Side-chain swaps in a nanobody directed at a DUF6794 domain-containing protein

The target was a DUF6794 domain-containing protein from Bacteroidota: MPSYFLSTALCLLLSFGAFTQTSAPTTPTQIEAAYAWRVKQEMLYGVYIPRDLGEAFVQLTRLSEASGREQFLRLSEQQAVTIPFFGLGRWISLNWGFYEGSRLTVYLNELGLHHPDDMTRFVLVMYHRYLNKKPLNPQPVIAGFSEMRRTAETEQKLRGQILHEEIRKREVPKAAGGE

The starting binder was a nanobody, numbered sequentially along its chain: QVQLVESGGGLVQAGGSLRLSCAVSGRTSSAIAFGWFRQAPGKEREFVATIYAGTGKTLYADSVKGRFTISRDTAKNMVFLQMNSLKIEDTALYYCAVQTKPSFAPYSDESTYAYWGQGTQVTVSS

This is the structural model for those sequences.
């Protein structure tokens, strides 16, 4: 009665390649599908994506150095959106998907923020208030960014109208995000 | 701890190309970004390029944009700097470095990088 259990070790290499696109989306349909997928993800490229400001503050505090936070909280609010913009701000905008979309950008869109630079400045000033134990009071900040963009767009239109009567070709935006 | 070892430096004629490699070992999962810096004789060390470990997004110094490309092979724990259209001014000791935490200082500030390689020499001749 031959009953030997021969387990043949199957060479099982299930490559769980993260299901990422092999190339950047280029058609409108591919771009929309990529966006729809991105805004549902808790993780993008190994980075946790906050749902809201509260989670964003937890993540920024976990990820940053205490000495850097102490220097940051001593800044004025104007300095808080300018000095770290190309440091922590750049990390935020690139890793939390402010250009391509993420669940955090859906949250920020619902607050009235649509430009990636305004989103970045908003998170920085809210985090500064948080570390300083101040009320967040987000709506005046959002309204201020919207007014700065409206003013810059109006100034651009007026300059375009003046140049229309002369030889001109100027579409250089002067939005606050451009700074 | 993260250890970094550069290689691929050498002598190259102006207009030529060279590819630098950086072997990364140790606690590589702690890395959030990798950078290349360079130091010419008698000058301060300066930023060249950075790549974020998660997203793969890249940032460049203005002096090298369009000529240099930073890239990664995550499976091999390698970081690369492809240098094209080399100029005499690109002559320097090139360093690989790693960030392990986001910083409030700009990404181009060398103080934001916790661990450094020993450097590899690039010499561009006319």
């Amino acid at each position: 009665m031959p009953s030997y259990f021969l387990s043949t070790a199957l060479c099982l290499l299930l490559s769980f390649g993260a299901f990422t696109q092999t190339s950047a989306p280029t058609t409108p349909t591919q771009i929309e599908a990529a966006y729809a997928w991105r805004v549902k993800q808790e993780m993008l490229y190994g980075v946790y994506i906050p749902r809201d400001l509260g989670e964003a503050f937890v993540q920024l505090t976990r990820l940053s150095e205490a000495s850097g936070r102490e220097q940051f909280l001593r800044l004025s609010e104007q300095q808080a959106v300018t000095i770290p913009f190309f440091g922590l701000g750049r990390w935020i905008s690139l890793n939390w998907g402010f250009y391509e979309g993420s669940r955090l950008t859906v949250y920020l869109n619902e607050l009235g923020l649509h430009h990636p630079d305004d989103m970045t400045r908003f998170v920085l000033v809210m985090y500064h208030r948080y570390l300083n134990k101040k009320p967040l009071n987000p709506q005046p900040v959002i309204a201020g960014f919207s007014e700065m963009r409206r003013t810059a767009e109006t100034e651009q239109k007026l300059r375009g109208q003046i140049l229309h009567e002369e030889i001109r070709k100027r579409e250089v935006p002067k939005a606050a995000g451009g700074e | 701890q993260v250890q970094l070892v550069e290689s691929g430096g050498g002598l190259v004629q102006a207009g030529g190309s060279l590819r630098l490699s950086c072997a990364v070992s140790g606690r590589t999962s702690s890395a959030i970004a990798f950078g290349w810096f360079r130091q010419a004789p008698g000058k301060e060390r300066e930023f060249v390029a950075t790549i974020y470990a998660g997203t793969g997004k890249t940032l460049y110094a203005d002096s090298v944009k369009g000529r240099f490309t930073i890239s990664r092979d995550t499976a091999k724990n390698m970081v690369f700097l492809q240098m094209n259209s080399l100029k005499i001014e690109d002559t320097a000791l090139y360093y690989c470095a790693v960030q392990t935490k986001p910083s409030f200082a700009p990404y181009s500030d060398e103080s934001t990088y916790a661990y450094w390689g020993q450097g590899t020499q690039v010499t561009v001749s006319s």

All structures and effects on binding described here were computed, and none was measured in a laboratory.

The first variant, with valine in place of Leu59 in CDR2 and tryptophan in place of Phe104 in CDR3, was predicted to bind far less strongly than the starting design. Leu59 had rested against the target's Arg90 and Leu94, while Phe104 had filled a pocket formed by target residues Ser64, Gly68, Arg69, Phe72, Pro84, Leu88 and Tyr127. The variant could not be placed reliably on the target. Tryptophan may have been too large for the pocket, although its effect could not be separated from that of valine.

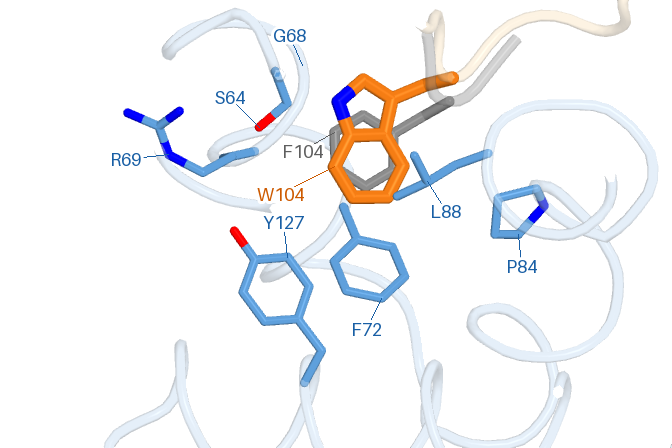
Tryptophan (orange) in place of Phe104 (gray), among target residues (blue) including Phe72, Pro84, Leu88 and Tyr127. Only one of the repeated predictions is pictured each time, with dashes for its possible hydrogen bonds; only those that persist from model to model count as bonds in the text.

Phenylalanine in place of Ile32 in CDR1, with methionine in place of Tyr107 in CDR3, left the modelled hold on the target much looser. Ile32 had only grazed the target's Trp91, whereas Tyr107 had lain against its Phe86 and Arg90 and shared a backbone hydrogen bond with Phe86. No dependable complex emerged, so crowding near Trp91 and loss of the tyrosine ring both remained possible causes.

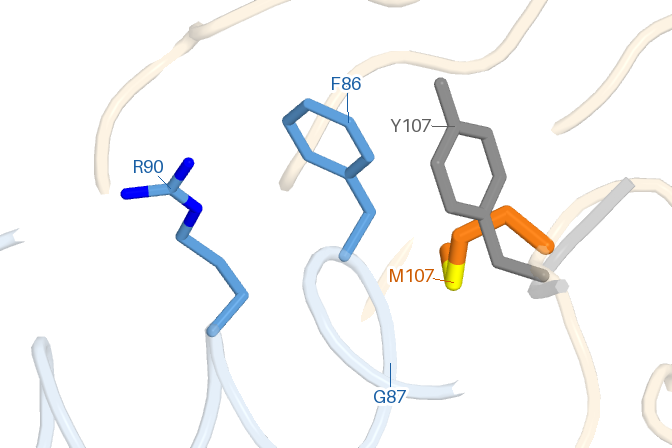
Methionine in place of Tyr107, beside target residues Phe86, Gly87 and Arg90.

With glycine in place of Ser103 and valine in place of Phe104, predicted affinity fell steeply, and the starting design remained the current lead. Ser103 had joined the target's Leu88 through a main-chain hydrogen bond. The variant had no trustworthy binding geometry. Glycine can form the same bond, but it may have made CDR3 too flexible just as valine withdrew bulk from the pocket.

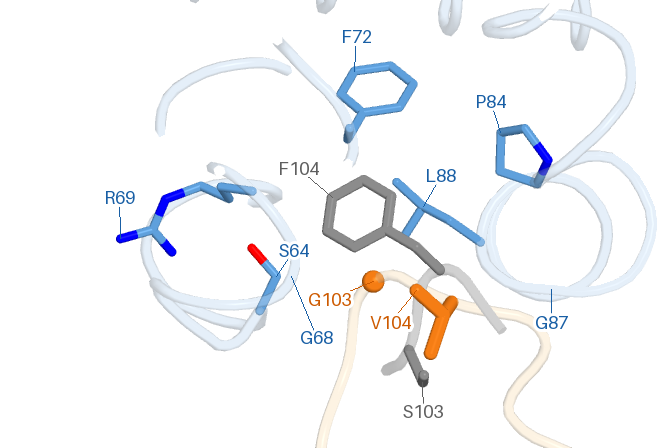
Glycine in place of Ser103 and valine in place of Phe104, superimposed on the earlier design's pose near target residues Phe72, Pro84 and Leu88.

The CDR2 variant with isoleucine in place of Thr55 and alanine in place of Thr58 behaved in prediction as an improved binder and became the current lead. Thr55 had touched the target's Tyr45 and Asn95, while Ile55 kept only Tyr45, and position 58 made no lasting contact in either form. A wholly nonpolar side chain may have suited the tyrosine ring better, but the contacts alone did not explain the gain.

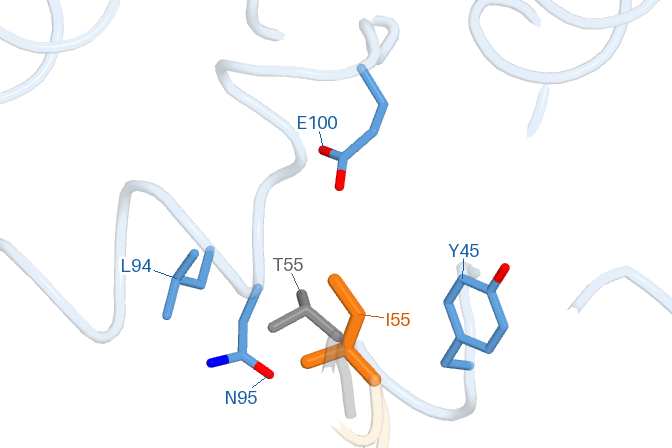
Isoleucine in place of Thr55, with target residues Tyr45, Leu94, Asn95 and Glu100.

Aspartate in place of Ser29 in CDR1 and leucine in place of Pro102 in CDR3 gave a variant computed to bind far more strongly than the current lead, and both swaps were carried forward. Pro102 had leaned on the target's Leu63 and Trp91. Leu102 retained those partners, reached Ser64 and Leu88 as well, and formed a backbone hydrogen bond with Leu63. Proline lacks an amide hydrogen, so leucine plausibly supplied both a donor and a better hydrophobic fit. Position 29 had no stable contact before or after, though its contribution was not tested alone. The gain came despite a lost contact between the binder's Pro106 and the target's Phe86.

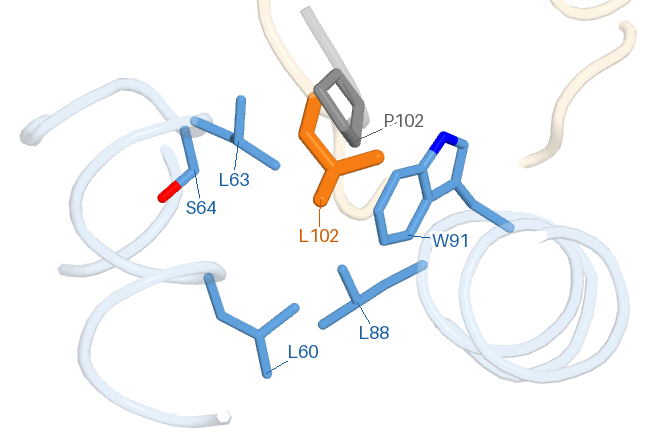
Leucine in place of Pro102, with target residues Leu60, Leu63, Ser64, Leu88 and Trp91.

Asparagine in place of Tyr52 in CDR2 and valine in place of Phe104 loosened the predicted hold relative to the current lead. Tyr52 had lain across the target's Trp91 and Leu94, but asparagine merely brushed Trp91 and Asn95. Val104 reached only Phe72 and Pro84 in the target pocket, and among other shifts the binder's Leu59 lost both its partners. Each swap removed an aromatic ring from a largely nonpolar surface, so either could have contributed.

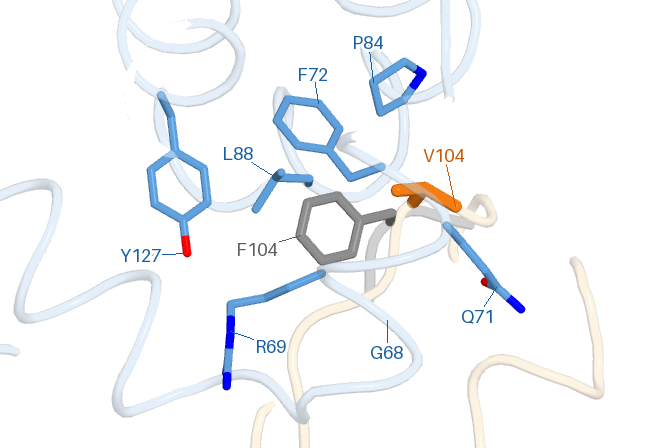
Valine in place of Phe104, among target residues including Phe72, Pro84 and Leu88.

Computed affinity moved downward with isoleucine in place of Leu102 and aspartate in place of Ser103. The backbone bonds to the target's Leu63 and Leu88 survived, and Ile102 lost only the target's Ser64, which the binder's Lys101 picked up. These small changes did not clearly account for the result. Branching close to the backbone, or a charge beside a hydrophobic patch, may have been unfavorable.

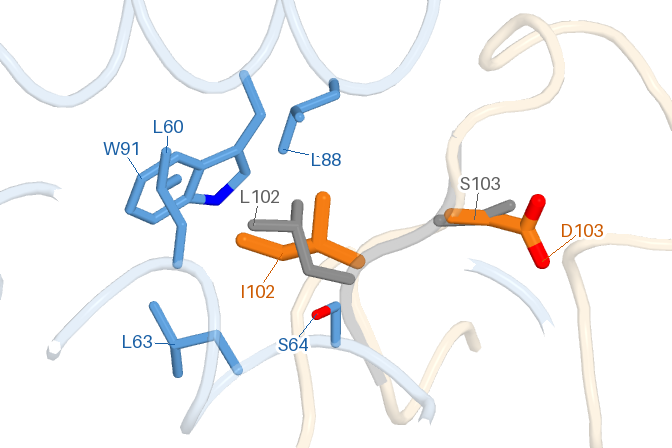
Isoleucine in place of Leu102 and aspartate in place of Ser103, near target residues Leu63, Leu88 and Trp91.

A variant with tyrosine in place of Gly54, methionine in place of Phe104 and aspartate in place of Ala105 was modelled as a severely compromised binder. Gly54 in CDR2 had skimmed the target's Tyr45 and Val47, and Ala105 in CDR3 its Gly87 and Leu88. Bulk or charge may have been hard to accommodate at these small residues, but without a credible complex no single swap could be blamed.

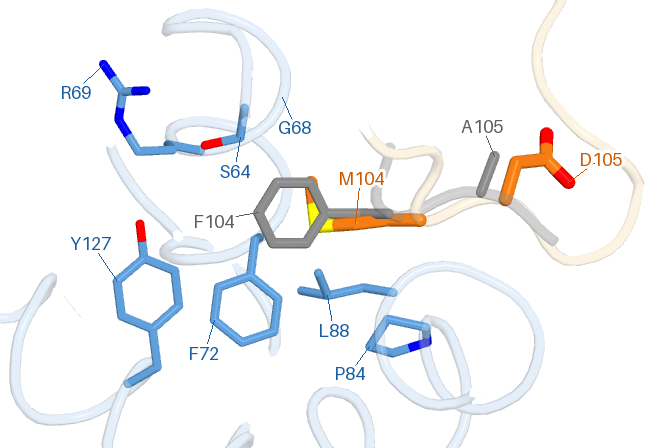
Methionine in place of Phe104 and aspartate in place of Ala105, near target residues Phe72, Pro84 and Leu88.

With serine in place of Gly54 and proline in place of Phe104, the nanobody was expected to bind less strongly than the current lead. Ser54 stayed at the margin of the interface. Pro104 met only the target's Gly68 and Phe72, and the binder's Leu59 parted from the target's Leu94. Proline probably left the pocket underfilled and may also have constrained the loop.

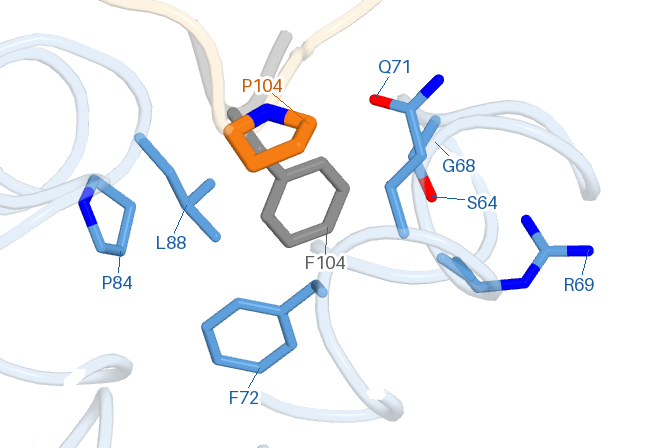
Proline in place of Phe104, among target residues including Gly68, Phe72 and Pro84.

Proline in place of Leu59, methionine in place of Phe104 and leucine in place of Tyr107 together tightened the predicted hold, making this variant the current lead. Met104 settled against the target's Gln71, Phe72 and Pro84, while positions 59 and 107 ceased to make steady contact. The binder's Ile55 gained a backbone hydrogen bond to the target's Asn95, and the target's Ser64 touched Lys101 instead of Leu102. Flexible methionine may have let the nanobody seat itself differently, although the credit belonged to the three swaps jointly. The result also suggested that methionine alone had not caused the earlier loss seen alongside Tyr54 and Asp105.

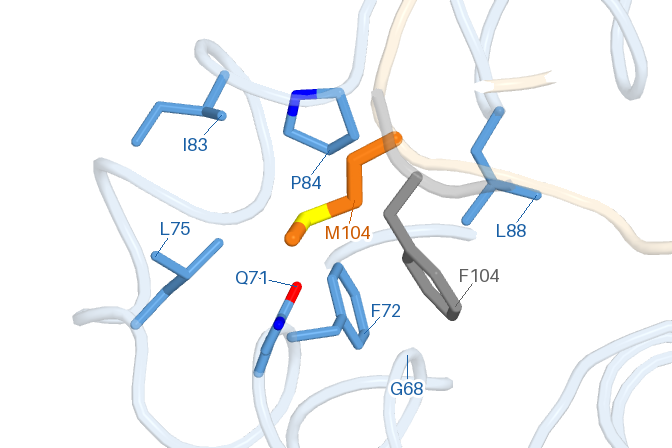
Methionine in place of Phe104, among target residues including Gln71, Phe72, Leu75 and Pro84.

Lysine in place of Thr100 and phenylalanine in place of Leu102, both in CDR3, sent modelled affinity sharply downward. Thr100 had been just within reach of the target's Leu63, and Leu102 had nestled among its Leu63, Leu88 and Trp91. No convincing bound arrangement was found. A rigid ring may have overfilled the space that leucine occupied, or lysine may have brought charge too near this nonpolar patch.

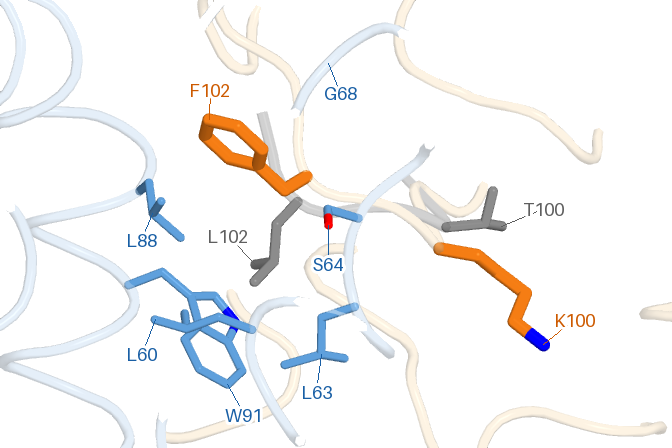
Lysine in place of Thr100 and phenylalanine in place of Leu102, near target residues Leu63, Leu88 and Trp91.

The variant with arginine in place of Lys57 in CDR2 and threonine in place of Met104 behaved as a poorer binder in prediction. Arg57 preserved the contact with the target's Leu94 and added a salt bridge to its Glu100, whereas Thr104 kept Phe72 and Pro84 of the pocket but lost Gln71. The shorter, more polar threonine probably cost more than the salt bridge returned.

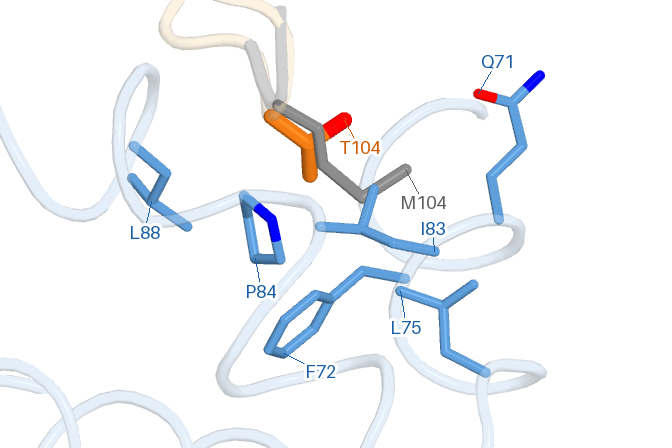
Threonine in place of Met104, among target residues including Gln71, Phe72 and Pro84.

A variant combining phenylalanine in place of Ile32, glycine in place of Tyr52 and arginine in place of Met104 was predicted to bind far less strongly than the current lead. Its position on the target was too uncertain to yield contacts. Glycine removed the ring that had covered the target's Trp91 and Leu94, arginine offered a charge to a mostly nonpolar pocket, and phenylalanine added bulk near the target's Leu63 and Trp91. Any of these could have done harm.

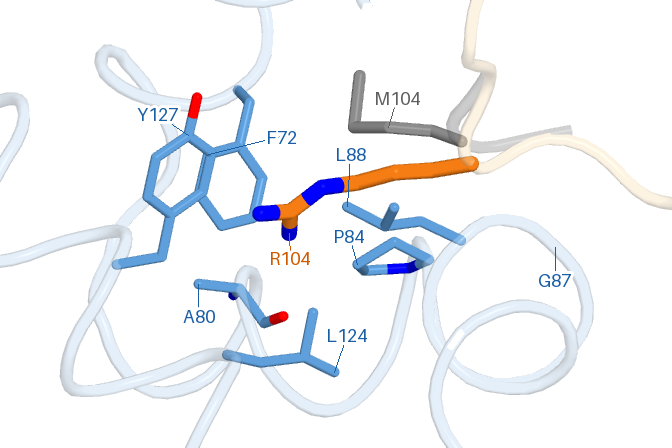
Arginine in place of Met104, superimposed on the earlier design's pose near target residues Phe72, Pro84, Leu88 and Tyr127.

Valine in place of Ile32 and arginine in place of Gly54 left the computed hold much looser. Val32 still grazed the target's Trp91, and Arg54 pressed against its Tyr45 and Val47, which glycine had scarcely reached. However, Ile55 lost its backbone bond to the target's Asn95, and Met104 exchanged Gln71 for Leu88 in the pocket. The long arginine may have gained its contacts by displacing CDR2.

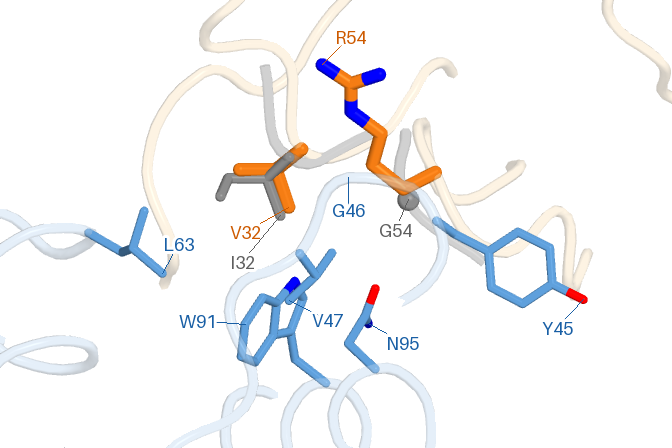
Valine in place of Ile32 and arginine in place of Gly54, near target residues Tyr45, Val47, Trp91 and Asn95.

With isoleucine in place of Tyr52 and glutamate in place of both Lys57 and Lys101, predicted affinity dropped far below that of the current lead. Tyr52 had covered the target's Trp91 and Leu94, Lys57 had touched its Leu94, and Lys101 had lain against its Ser64 and Glu65. No reliable complex was obtained. In the starting design these lysines had formed salt bridges with the target's Glu100 and Glu65, respectively, so charge repulsion was a plausible cause, as was loss of the aromatic ring.

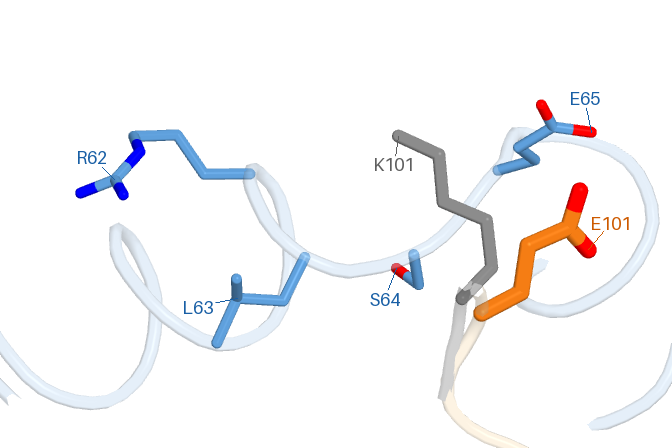
Glutamate in place of Lys101, with target residues Arg62, Leu63, Ser64 and Glu65.

The best design overall carried Asp29, Ile55, Ala58, Pro59, Leu102, Met104 and Leu107. It had a confidently modelled interface and was predicted to bind far more strongly than the starting nanobody. Its sequence was: QVQLVESGGGLVQAGGSLRLSCAVSGRTDSAIAFGWFRQAPGKEREFVATIYAGIGKAPYADSVKGRFTISRDTAKNMVFLQMNSLKIEDTALYYCAVQTKLSMAPLSDESTYAYWGQGTQVTVSS

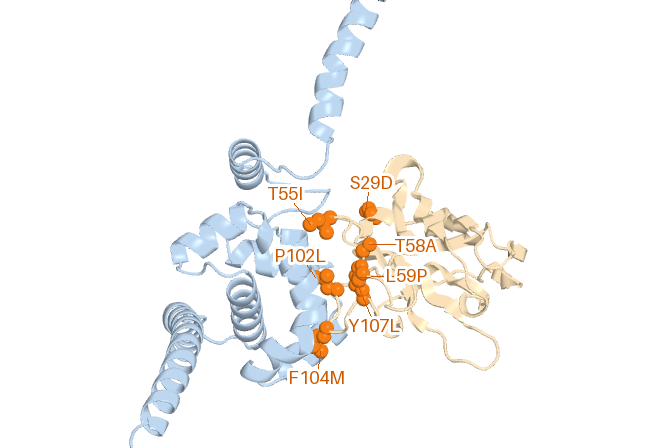
The whole final complex, with the target pale blue, the binder pale orange and the side chains that differ from the start as orange spheres.

Taken together, the predictions favored a CDR3 whose residues 102 and 103 bonded through their backbone to the target's Leu63 and Leu88. They favored leucine at 102 against the target's Leu63, Leu88 and Trp91, serine at 103, and a sizeable nonpolar residue at 104, methionine or phenylalanine, against its Phe72 and Pro84. In CDR2 they favored tyrosine at 52 over the target's Trp91 and Leu94, glycine at 54, and isoleucine at 55 beside its Tyr45 and Asn95. Lysines at binder positions 57 and 101 suited the nearby target glutamates, while the original contacts of Leu59 and Tyr107 appeared dispensable in the final setting.

Because every variant combined swaps, these preferences remained inferences. The changes that accompanied weaker predicted binding, and so seemed best avoided, were short, charged or very large residues at 104, proline, isoleucine or phenylalanine at 102, added bulk at 32 or 54, loss of the ring at 52, and acidic residues at 57, 101, 103 or 105.